Side-chain replacements in a minibinder against a family 2 glycosyltransferase

The target was a glycosyltransferase family 2 protein from Hyphomicrobiales.

Target sequence: MLLTIAFGDAQCLDLQARLARRLVRHDLHIVADNSISEAAADENRQICAARGVPYVRLPANPWTVKNPSRSHGAALNWMWRNILKPAAPAAFGFLDQDLFPTQPCDPFAPLQDVAFYGDLRRAGARWYLWAGYCFFRFDAVSRKPLDFGLDWFAGLDTGGANWEVLYRDVDPNALPQRPITEFAALPGVDLRQAYCEWRGSWLHEVGLDGDLSLKAKKREAVLRLLEPTLQALPGSALQ

Starting minibinder sequence: GFRSQDEEVRYLQKRPHLIEVQLAIIPVKIRNAKRAIASGDSSAESRLVFYQELLPMVRRLREEERRRQ

Predicted structure:
């Protein structure tokens, strides 16, 4: 079971839904909408309906406007308690909305050998799986008091609150190695100001740009870069 | 915890925005239970019956909610 937390970016959501449907092996893809405004949420709802993706409008939380990282953790915790845990899937995983697959993949295949894996991040003597890309075998984690929030006092970002219950007793070197991260060249965009990266065969747009006009140019370049991939997908015939 | 089909319908009656996602989940649970039974996991038989009975109940709830909208 794939879960995407949507947050006010309909273009990302539409692009990810189209690519994931064709390139990512999964039984179900659910979108949970954590957008601030109802207008943004309504746009995301219409996209999910058009793409045949199950959609949940999340309730507001104390951080929805004030702290995006804490709001993301609260959204994942809400989805864990109300949807994922009751559903008891064989496996589940989280995608950030600005991650785009570009080749056929099965992100659940490594779970045959490990209980969980993903974008491993270190914080001093601690580590965690970043909540934007992580996958879990349900039976290995479901009986533990999971918390996908952060602990910034300990240097742990979103997903890091699981240090005590999931990660502290696991050797991080026993997990699948994270794909090499490479700077993504985008035609017509200054790479020093328009951060975008490859994570193996996944494109991560990364929202670190401070200039709104540059963000728009980056998005346009990402869409242009990924258009050939969408056109080359199976079931696309000349006639 | 464990819920009966009636308890699940009552839960969804109070949370109608979850009905469509549950209708997407239940067919996946049915398919996976059938595969498990075919592989010799007899414990999946009760799960199959549970979700096979639940599916039409939640479909009926969706129709009732659509009439109210």
């Amino acid at each position: 079971m794939l879960l995407t937390i949507a947050f006010g970016d309909a273009q990302c959501l539409d692009l990810q839904a189209r690519l994931a449907r064709r390139l990512v092996r999964h039984d179900l893809h659910i979108v949970a909408d954590n957008s601030i405004s109802e207008a943004a949420a309504d746009e995301n709802r219409q996209i999910c309906a058009a793409r045949g993706v199950p959609y949940v409008r999340l309730p507001a939380n104390p951080w929805t406007v004030k702290n995006p990282s804490r709001s993301h953790g609260a959204a994942l915790n809400w989805m864990w308690r109300n949807i994922l845990k009751p559903a008891a899937p064989a496996a589940f995983g989280f995608l950030d909305q600005d991650l785009f697959p570009t080749q056929p993949c099965d992100p659940f295949a490594p779970l045959q050998d490990v209980a969980f894996y993903g974008d491993l991040r270190r914080a001093g003597a601690r580590w965690y799986l970043w909540a934007g890309y992580c996958f879990f075998r349900f039976d290995a984690v479901s009986r533990k008091p999971l918390d996908f929030g952060l602990d910034w006092f300990a240097g742990l970002d979103t997903g890091g609150a699981n240090w005590e219950v999931l990660y502290r007793d696991v050797d991080p070197n026993a997990l699948p190695q994270r794909p090499i991260t490479e700077f993504a060249a985008l035609p017509g965009v200054d790479l020093r100001q328009a951060y975008c990266e490859w994570r193996g065969s996944w494109l991560h747009e990364v929202g670190l740009d401070g200039d709104l006009s540059l963000k728009a140019k980056k998005r346009e370049a990402v869409l242009r870069l990924l258009e050939p991939t969408l056109q080359a997908l199976p079931g696309s015939a000349l006639q | 915890g464990f819920r009966s089909q009636d308890e699940e319908v009552r839960y969804l009656q109070k949370r109608p925005h979850l009905i469509e996602v549950q209708l997407a989940i239940i067919p996946v649970k049915i398919r996976n239970a059938k595969r498990a039974i075919a592989s010799g996991d007899s414990s999946a038989e009760s799960r199959l019956v549970f979700y096979q009975e639940l599916l039409p109940m939640v479909r009926r709830l969706r129709e009732e909610e659509r009439r109210r909208q």

All structures and effects on binding described here were computed, and none has been tested by experiment.

The first candidate carried Ala24→Leu in the binder's second helix, where the alanine lay against Leu28 and Pro54 of the target. The modelled interaction got weaker, and the starting design remained the running best. No reliable binding pose emerged for the candidate. An alanine that already touches its neighbours may have little free space around it, so the larger leucine probably kept the helix from settling against the target.

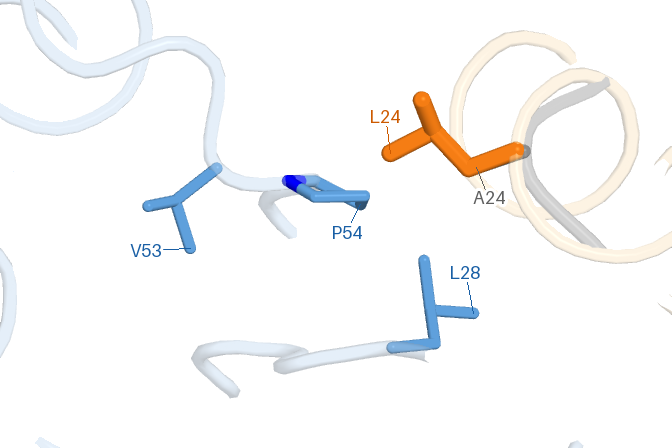
Ala24→Leu laid onto the earlier design's pose near target Leu28, Val53 and Pro54, with the old side chain in gray, the new one in orange and target residues in blue. In every panel, a dashed line is a polar contact in that particular model; the text counts only contacts that most of the models share.

Lys29→Leu replaced a binder lysine that formed hydrogen bonds to the target's backbone at Ala87 and Ala88. This was predicted to be damaging, and the candidate could not be placed on the target with confidence. These alanines lie where a target helix ends, a place where backbone carbonyls often lack partners. Lysine can supply one, whereas leucine has no side-chain donor, which probably accounted for the loss.

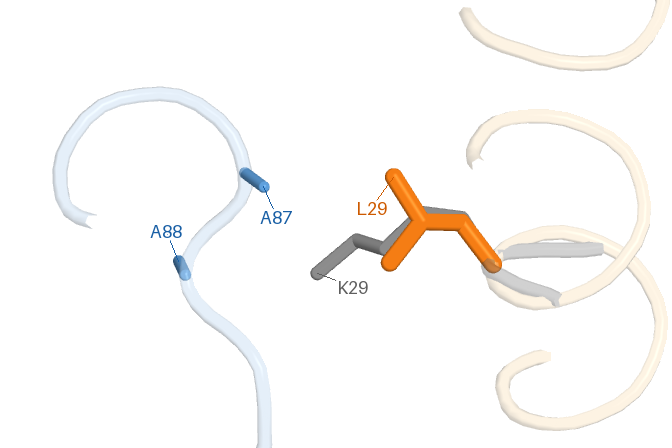
Lys29→Leu laid onto the earlier design's pose, with target Ala87 and Ala88.

Val28→Tyr put an aromatic ring where the binder's valine had rested against target Asp27. The replacement was predicted to be tolerated, with no clear gain, and was not carried forward. The tyrosine kept the contact with Asp27 and also reached the target's Met1, Leu28 and Pro89. Elsewhere, however, binder Val21 lost touch with target Val56, and binder Ile25 with target Met1. There was apparently room for a larger residue, but what the ring added may have been offset by looser packing along the helix.

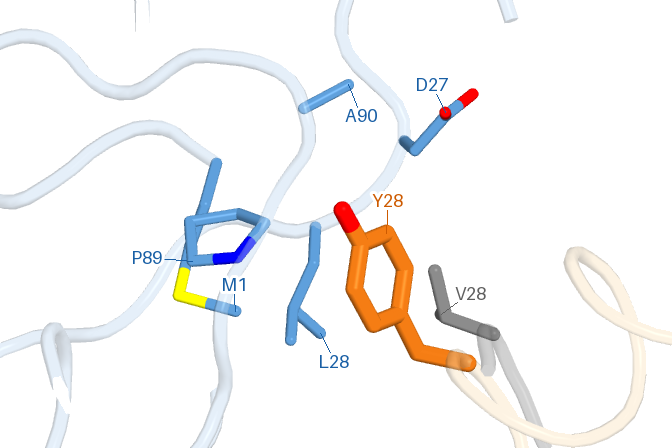
Val28→Tyr with target Met1, Asp27, Leu28, Pro89 and Ala90.

In Leu18→Tyr, the residue replaced was a leucine nestled against the target's Val56, Trp78 and Ile83. The modelled interaction became much weaker, leaving no trustworthy pose. Those target side chains form a nonpolar patch that suits a branched aliphatic partner. Tyrosine is longer, flat and tipped with a hydroxyl, and it probably could not occupy the same space.

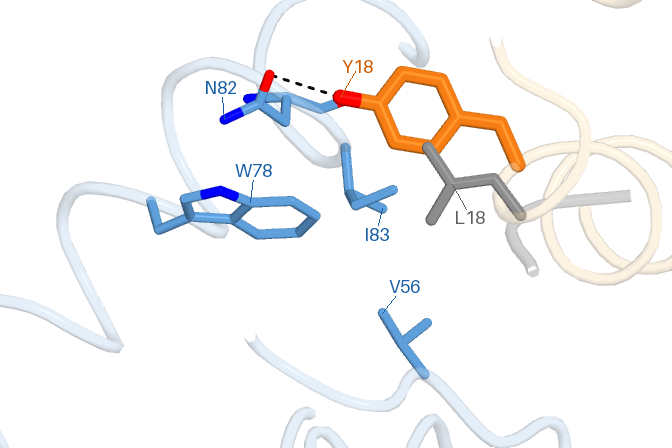
Leu18→Tyr with target Val56, Trp78, Asn82 and Ile83.

The candidate with Ile25→Phe altered a residue in the middle of the binding face, in contact with target Met1, Ile30 and Ala87. It was predicted to be severely damaging, and its position on the target was uncertain. Since phenylalanine is also hydrophobic, the likely difficulty was shape: a broad, rigid ring had to fit a space occupied by a compact, branched side chain.

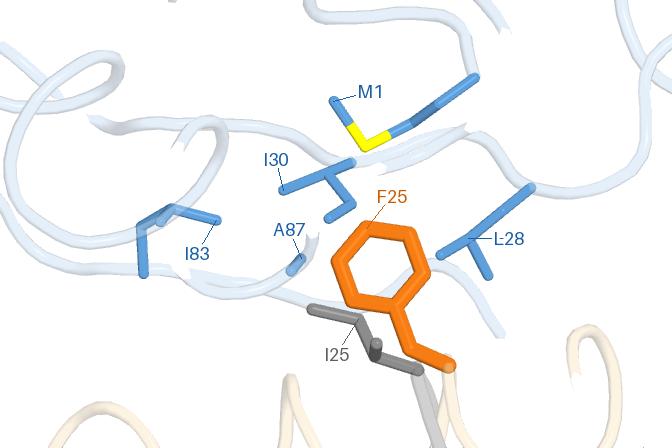
Ile25→Phe with target Met1, Leu28, Ile30, Ile83 and Ala87.

Val21→Ala trimmed a binder side chain that met Ile30 and Val56 of the target. A far weaker modelled interaction followed, with no dependable arrangement of the two proteins. Alanine favors helices, so the binder's own fold was an unlikely culprit. More probably, removing valine's methyl groups left a gap between nonpolar surfaces that had fitted closely.

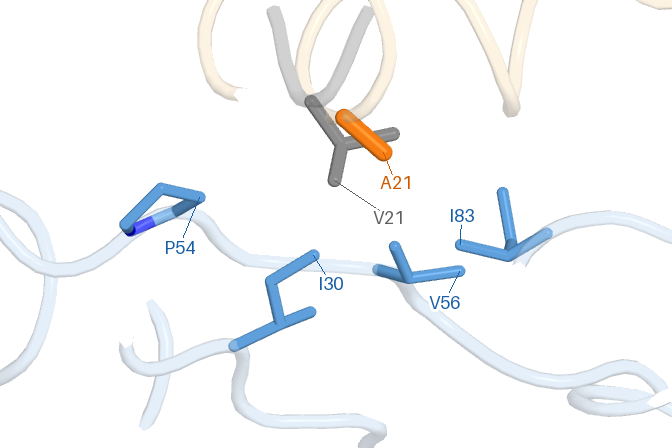
Val21→Ala with target Ile30, Pro54, Val56 and Ile83.

Arg31→Lys exchanged one positive residue for another at a binder position that formed a salt bridge with target Asp27. The modelled interaction was essentially unchanged, and the arginine was retained. The lysine made no such bridge and only grazed the target's Gln239. The ion pair therefore seemed to contribute little, as is common at the rim of an interface, where water competes for both charges.

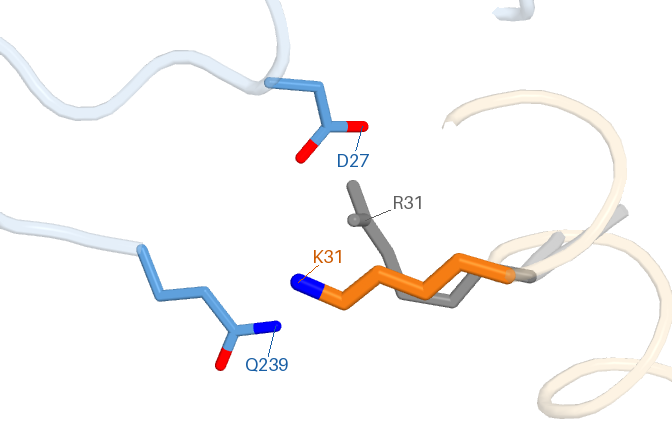
Arg31→Lys with target Asp27 and Gln239.

With Ile25→Glu, an acidic side chain took over from the isoleucine that touched target Met1, Ile30 and Ala87. The predicted damage was large, and no convincing complex was obtained. A carboxylate among these residues would have to shed water without finding a charged partner. That penalty, together with the loss of isoleucine's close fit, was the likely cause.

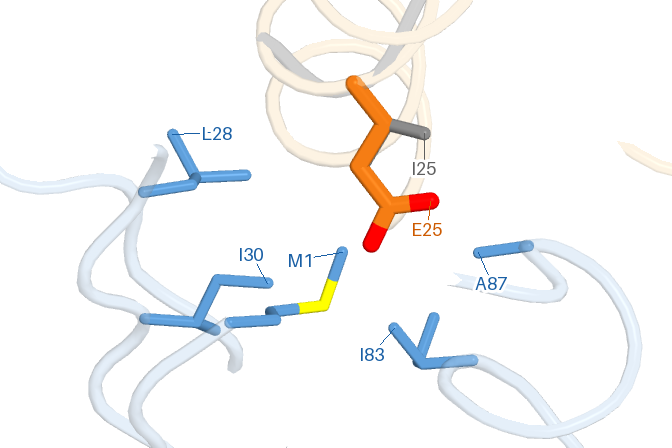
Ile25→Glu laid onto the earlier design's pose, with target Met1, Leu28, Ile30, Ile83 and Ala87.

Lys29→Tyr returned to the lysine that bonded to the target backbone at Ala87 and Ala88. The modelled interaction weakened sharply, and the binding pose was unresolved. Tyrosine can donate a hydrogen bond, but its hydroxyl is uncharged and fixed at the end of a stiff ring. Taken with the leucine result, this suggested that the site favored a flexible chain able to bring a positive group to the backbone oxygens.

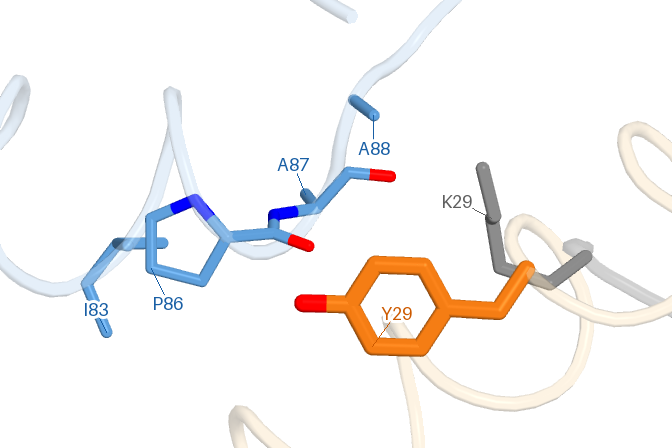
Lys29→Tyr with target Ile83, Pro86, Ala87 and Ala88.

Ala24→Arg placed a long, charged side chain where the binder's alanine adjoined target Leu28 and Pro54. This was predicted to be highly damaging, and the candidate had no well-defined pose. Leucine and arginine differ greatly in polarity, yet both had fared worse than alanine, which pointed to size as the shared problem. Bringing a charge against nonpolar neighbours may have added to arginine's cost.

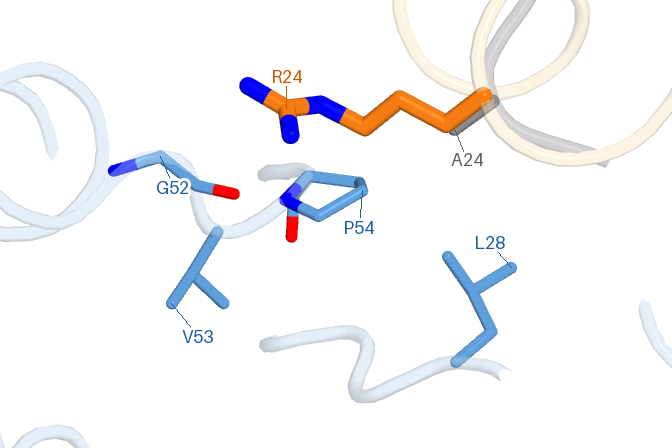
Ala24→Arg laid onto the earlier design's pose, with target Leu28, Gly52, Val53 and Pro54.

Asn32→Leu changed a binder residue that only brushed target Asp27. The modelled interaction got stronger, and this candidate became the running best. The leucine rested more fully against Asp27, and contacts also appeared farther away: binder Phe2 met target Pro86, binder His17 met target Trp78, and binder Tyr11 formed a hydrogen bond to the backbone of target Asn82. Leucine favors a helix more than asparagine does, so it may have steadied the binding helix as well as covering more surface. The local contact alone did not explain the distant changes.

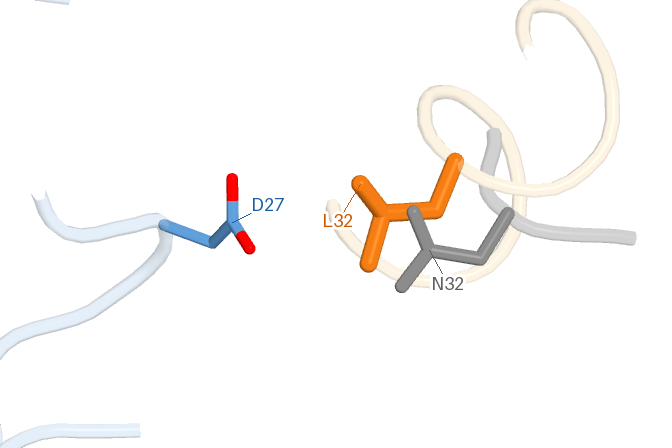
Asn32→Leu with target Asp27.

Ile25→Leu was made on this new background, in which the isoleucine contacted target Met1, Leu28, Ile30 and Ala87. The modelled interaction was much weaker than that of the running best, and no reliable pose was found. Leucine matches isoleucine in size and is similarly hydrophobic, but it branches one carbon farther from the backbone. Along with the phenylalanine and glutamate results, this implied that the site was sensitive to the exact shape of its nonpolar occupant.

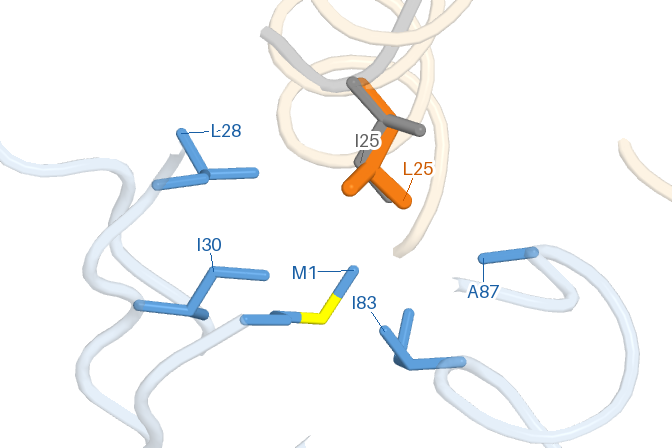
Ile25→Leu with target Met1, Leu28, Ile30, Ile83 and Ala87.

Val28→Met lengthened a binder side chain that, in the running best, lay against target Asp27 and Leu28. The replacement was predicted to be advantageous and was carried forward alongside Leu32. Methionine kept those contacts and extended to target Met1, while target Leu28 gained a contact with binder Ala24 and lost one with binder Ile25. Tyrosine had also reached Met1, though on the starting background and without benefit. A slender, flexible chain could probably fill the available space with less disturbance to its neighbours than a ring.

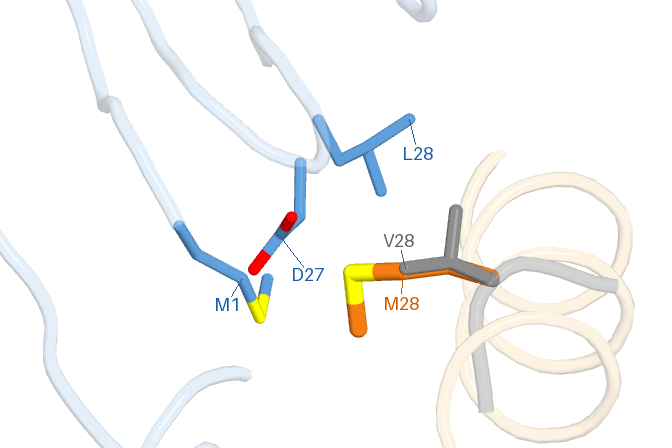
Val28→Met with target Met1, Asp27 and Leu28.

Val21→Trp introduced the largest side chain at a point where the binder's valine now touched target Ile30, Val56 and Ile83. The modelled interaction fell off steeply, and the candidate could not be positioned with any certainty. The indole was probably too bulky to lie between the helix and the target. Because alanine had also been strongly unfavorable, this position appeared to need a side chain close to valine in volume.

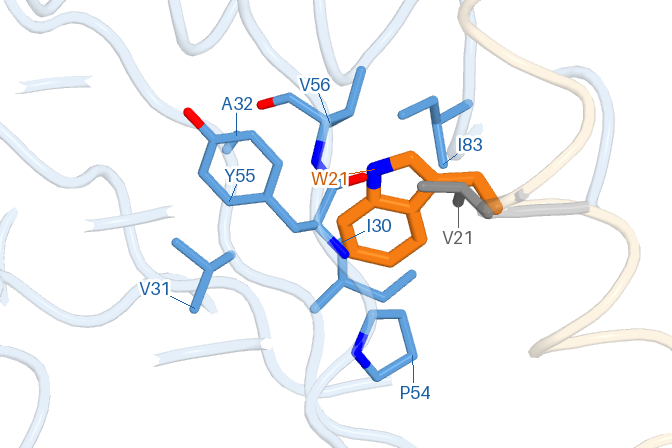
Val21→Trp laid onto the earlier design's pose, with target Ile30, Val31, Ala32, Pro54, Tyr55, Val56 and Ile83.

Leu18→Glu substituted an acid for the leucine, which in the running best sat against target Trp78 and Ile83. It too was predicted to be very damaging and gave no credible pose. Glutamate would have removed hydrophobic contact and pressed a charge against a largely nonpolar surface. Neither it nor tyrosine offered leucine's combination of moderate size and purely hydrocarbon character, which was probably what this patch required.

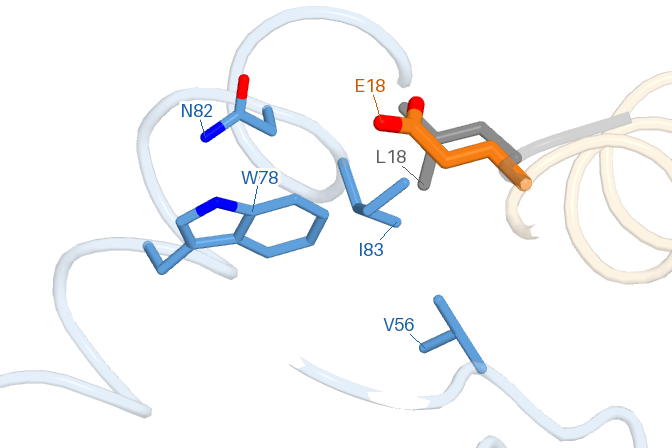
Leu18→Glu with target Val56, Trp78, Asn82 and Ile83.

Gln22→Phe involved a binder residue that had no consistent contact with the target. The modelled interaction grew stronger, and the candidate took over as the running best, retaining Met28 and Leu32. The new ring lay against target Ile83 and Ala87, directly beside the surface already covered by binder Val21 and Ile25. It probably helped by extending the hydrophobic interface into unused space, without displacing a side chain that already fitted.

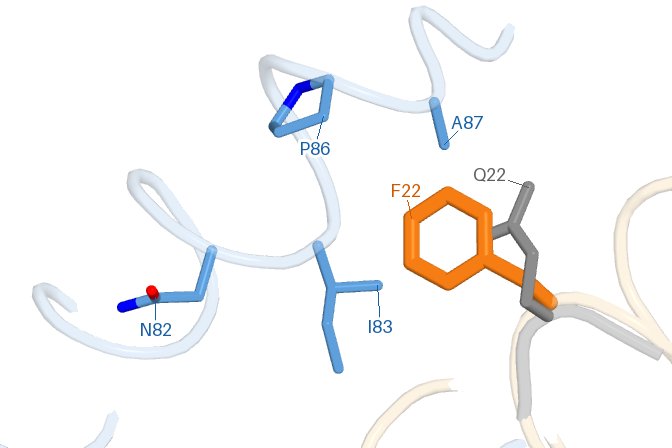
Gln22→Phe with target Asn82, Ile83, Pro86 and Ala87.

Lys34→Arg altered a position on the binder's second helix that made no lasting contact with the target. The replacement was predicted to be tolerated but brought no advantage, so the lysine stayed. The arginine likewise found no steady partner on the target. Exchanging like charges away from the interface presumably left the binding surface as it was.

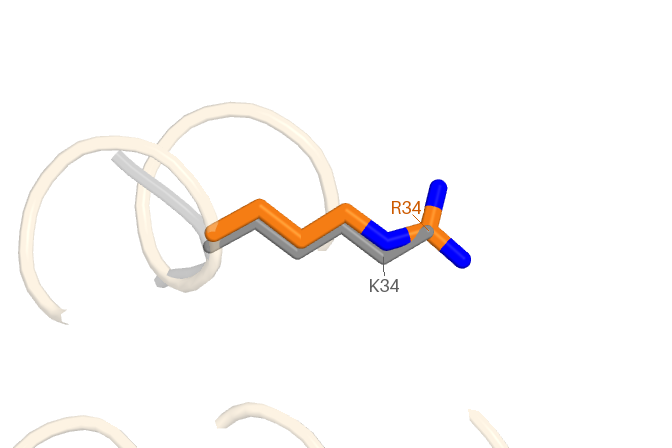
Lys34→Arg, with no target residue close enough to be drawn.

Gln5→Pro lay in the binder's first helix, where the glutamine had no regular contact with the target. The modelled interaction stayed about the same, and the replacement was not kept. Proline did not engage the target either. Although it disrupts the middle of a helix, proline is often accepted in the first turn, which may explain its small effect here.

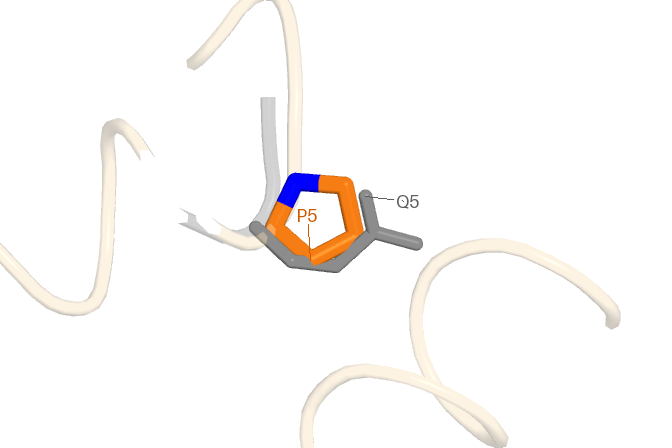
Gln5→Pro, with no target residue near enough to be shown.

The best design overall carried Gln22→Phe + Val28→Met + Asn32→Leu. Its modelled interaction was much stronger than that of the starting design, and its interface was predicted with confidence.

Final minibinder sequence: GFRSQDEEVRYLQKRPHLIEVFLAIIPMKIRLAKRAIASGDSSAESRLVFYQELLPMVRRLREEERRRQ

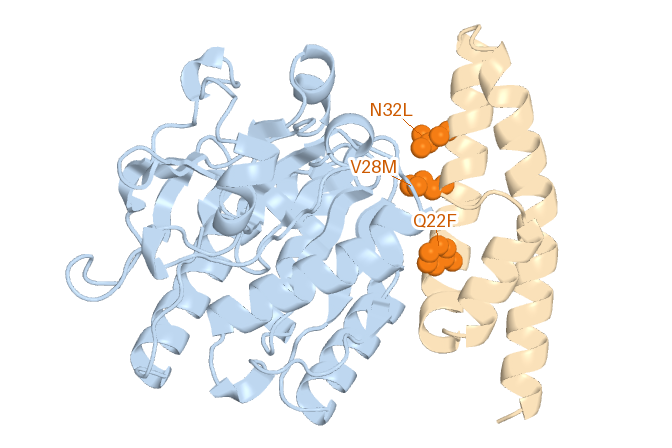
The whole final complex, with the target in pale blue, the binder in pale orange and the side chains that differ from the start as orange spheres.

For this target, the predictions favor a helix that lays a closely fitted hydrophobic face across the target's Met1, Leu28, Ile30, Val56, Trp78, Ile83 and Ala87. On the binder, that face depends on leucine at position 18, valine at 21, a residue as small as alanine at 24, and isoleucine at 25, where even leucine was a poor substitute. They also favor lysine at 29, whose flexible, positively charged side chain reaches the target backbone at Ala87 and Ala88. Added bulk or charge in the central positions, a smaller residue at 21, and leucine or tyrosine at 29 are all best avoided on this evidence.

The predicted gains lie at the borders of that face: an aromatic ring at binder position 22 against target Ile83 and Ala87, a flexible nonpolar chain at 28 reaching target Met1, and a helix-favoring leucine at 32 beside target Asp27. In the final model, binder Phe2, Tyr11 and His17 add contacts around target Pro86, Asn82 and Trp78, though their importance was not tested. Binder Arg31 bonds to the backbone of target Asp27 and binder Arg35 forms a salt bridge with it, but lysine served about as well at 31, and the replacements at 5 and 34 made little difference. The predictions thus favor preserving the fitted core and its lysine while extending nonpolar contact along the edges.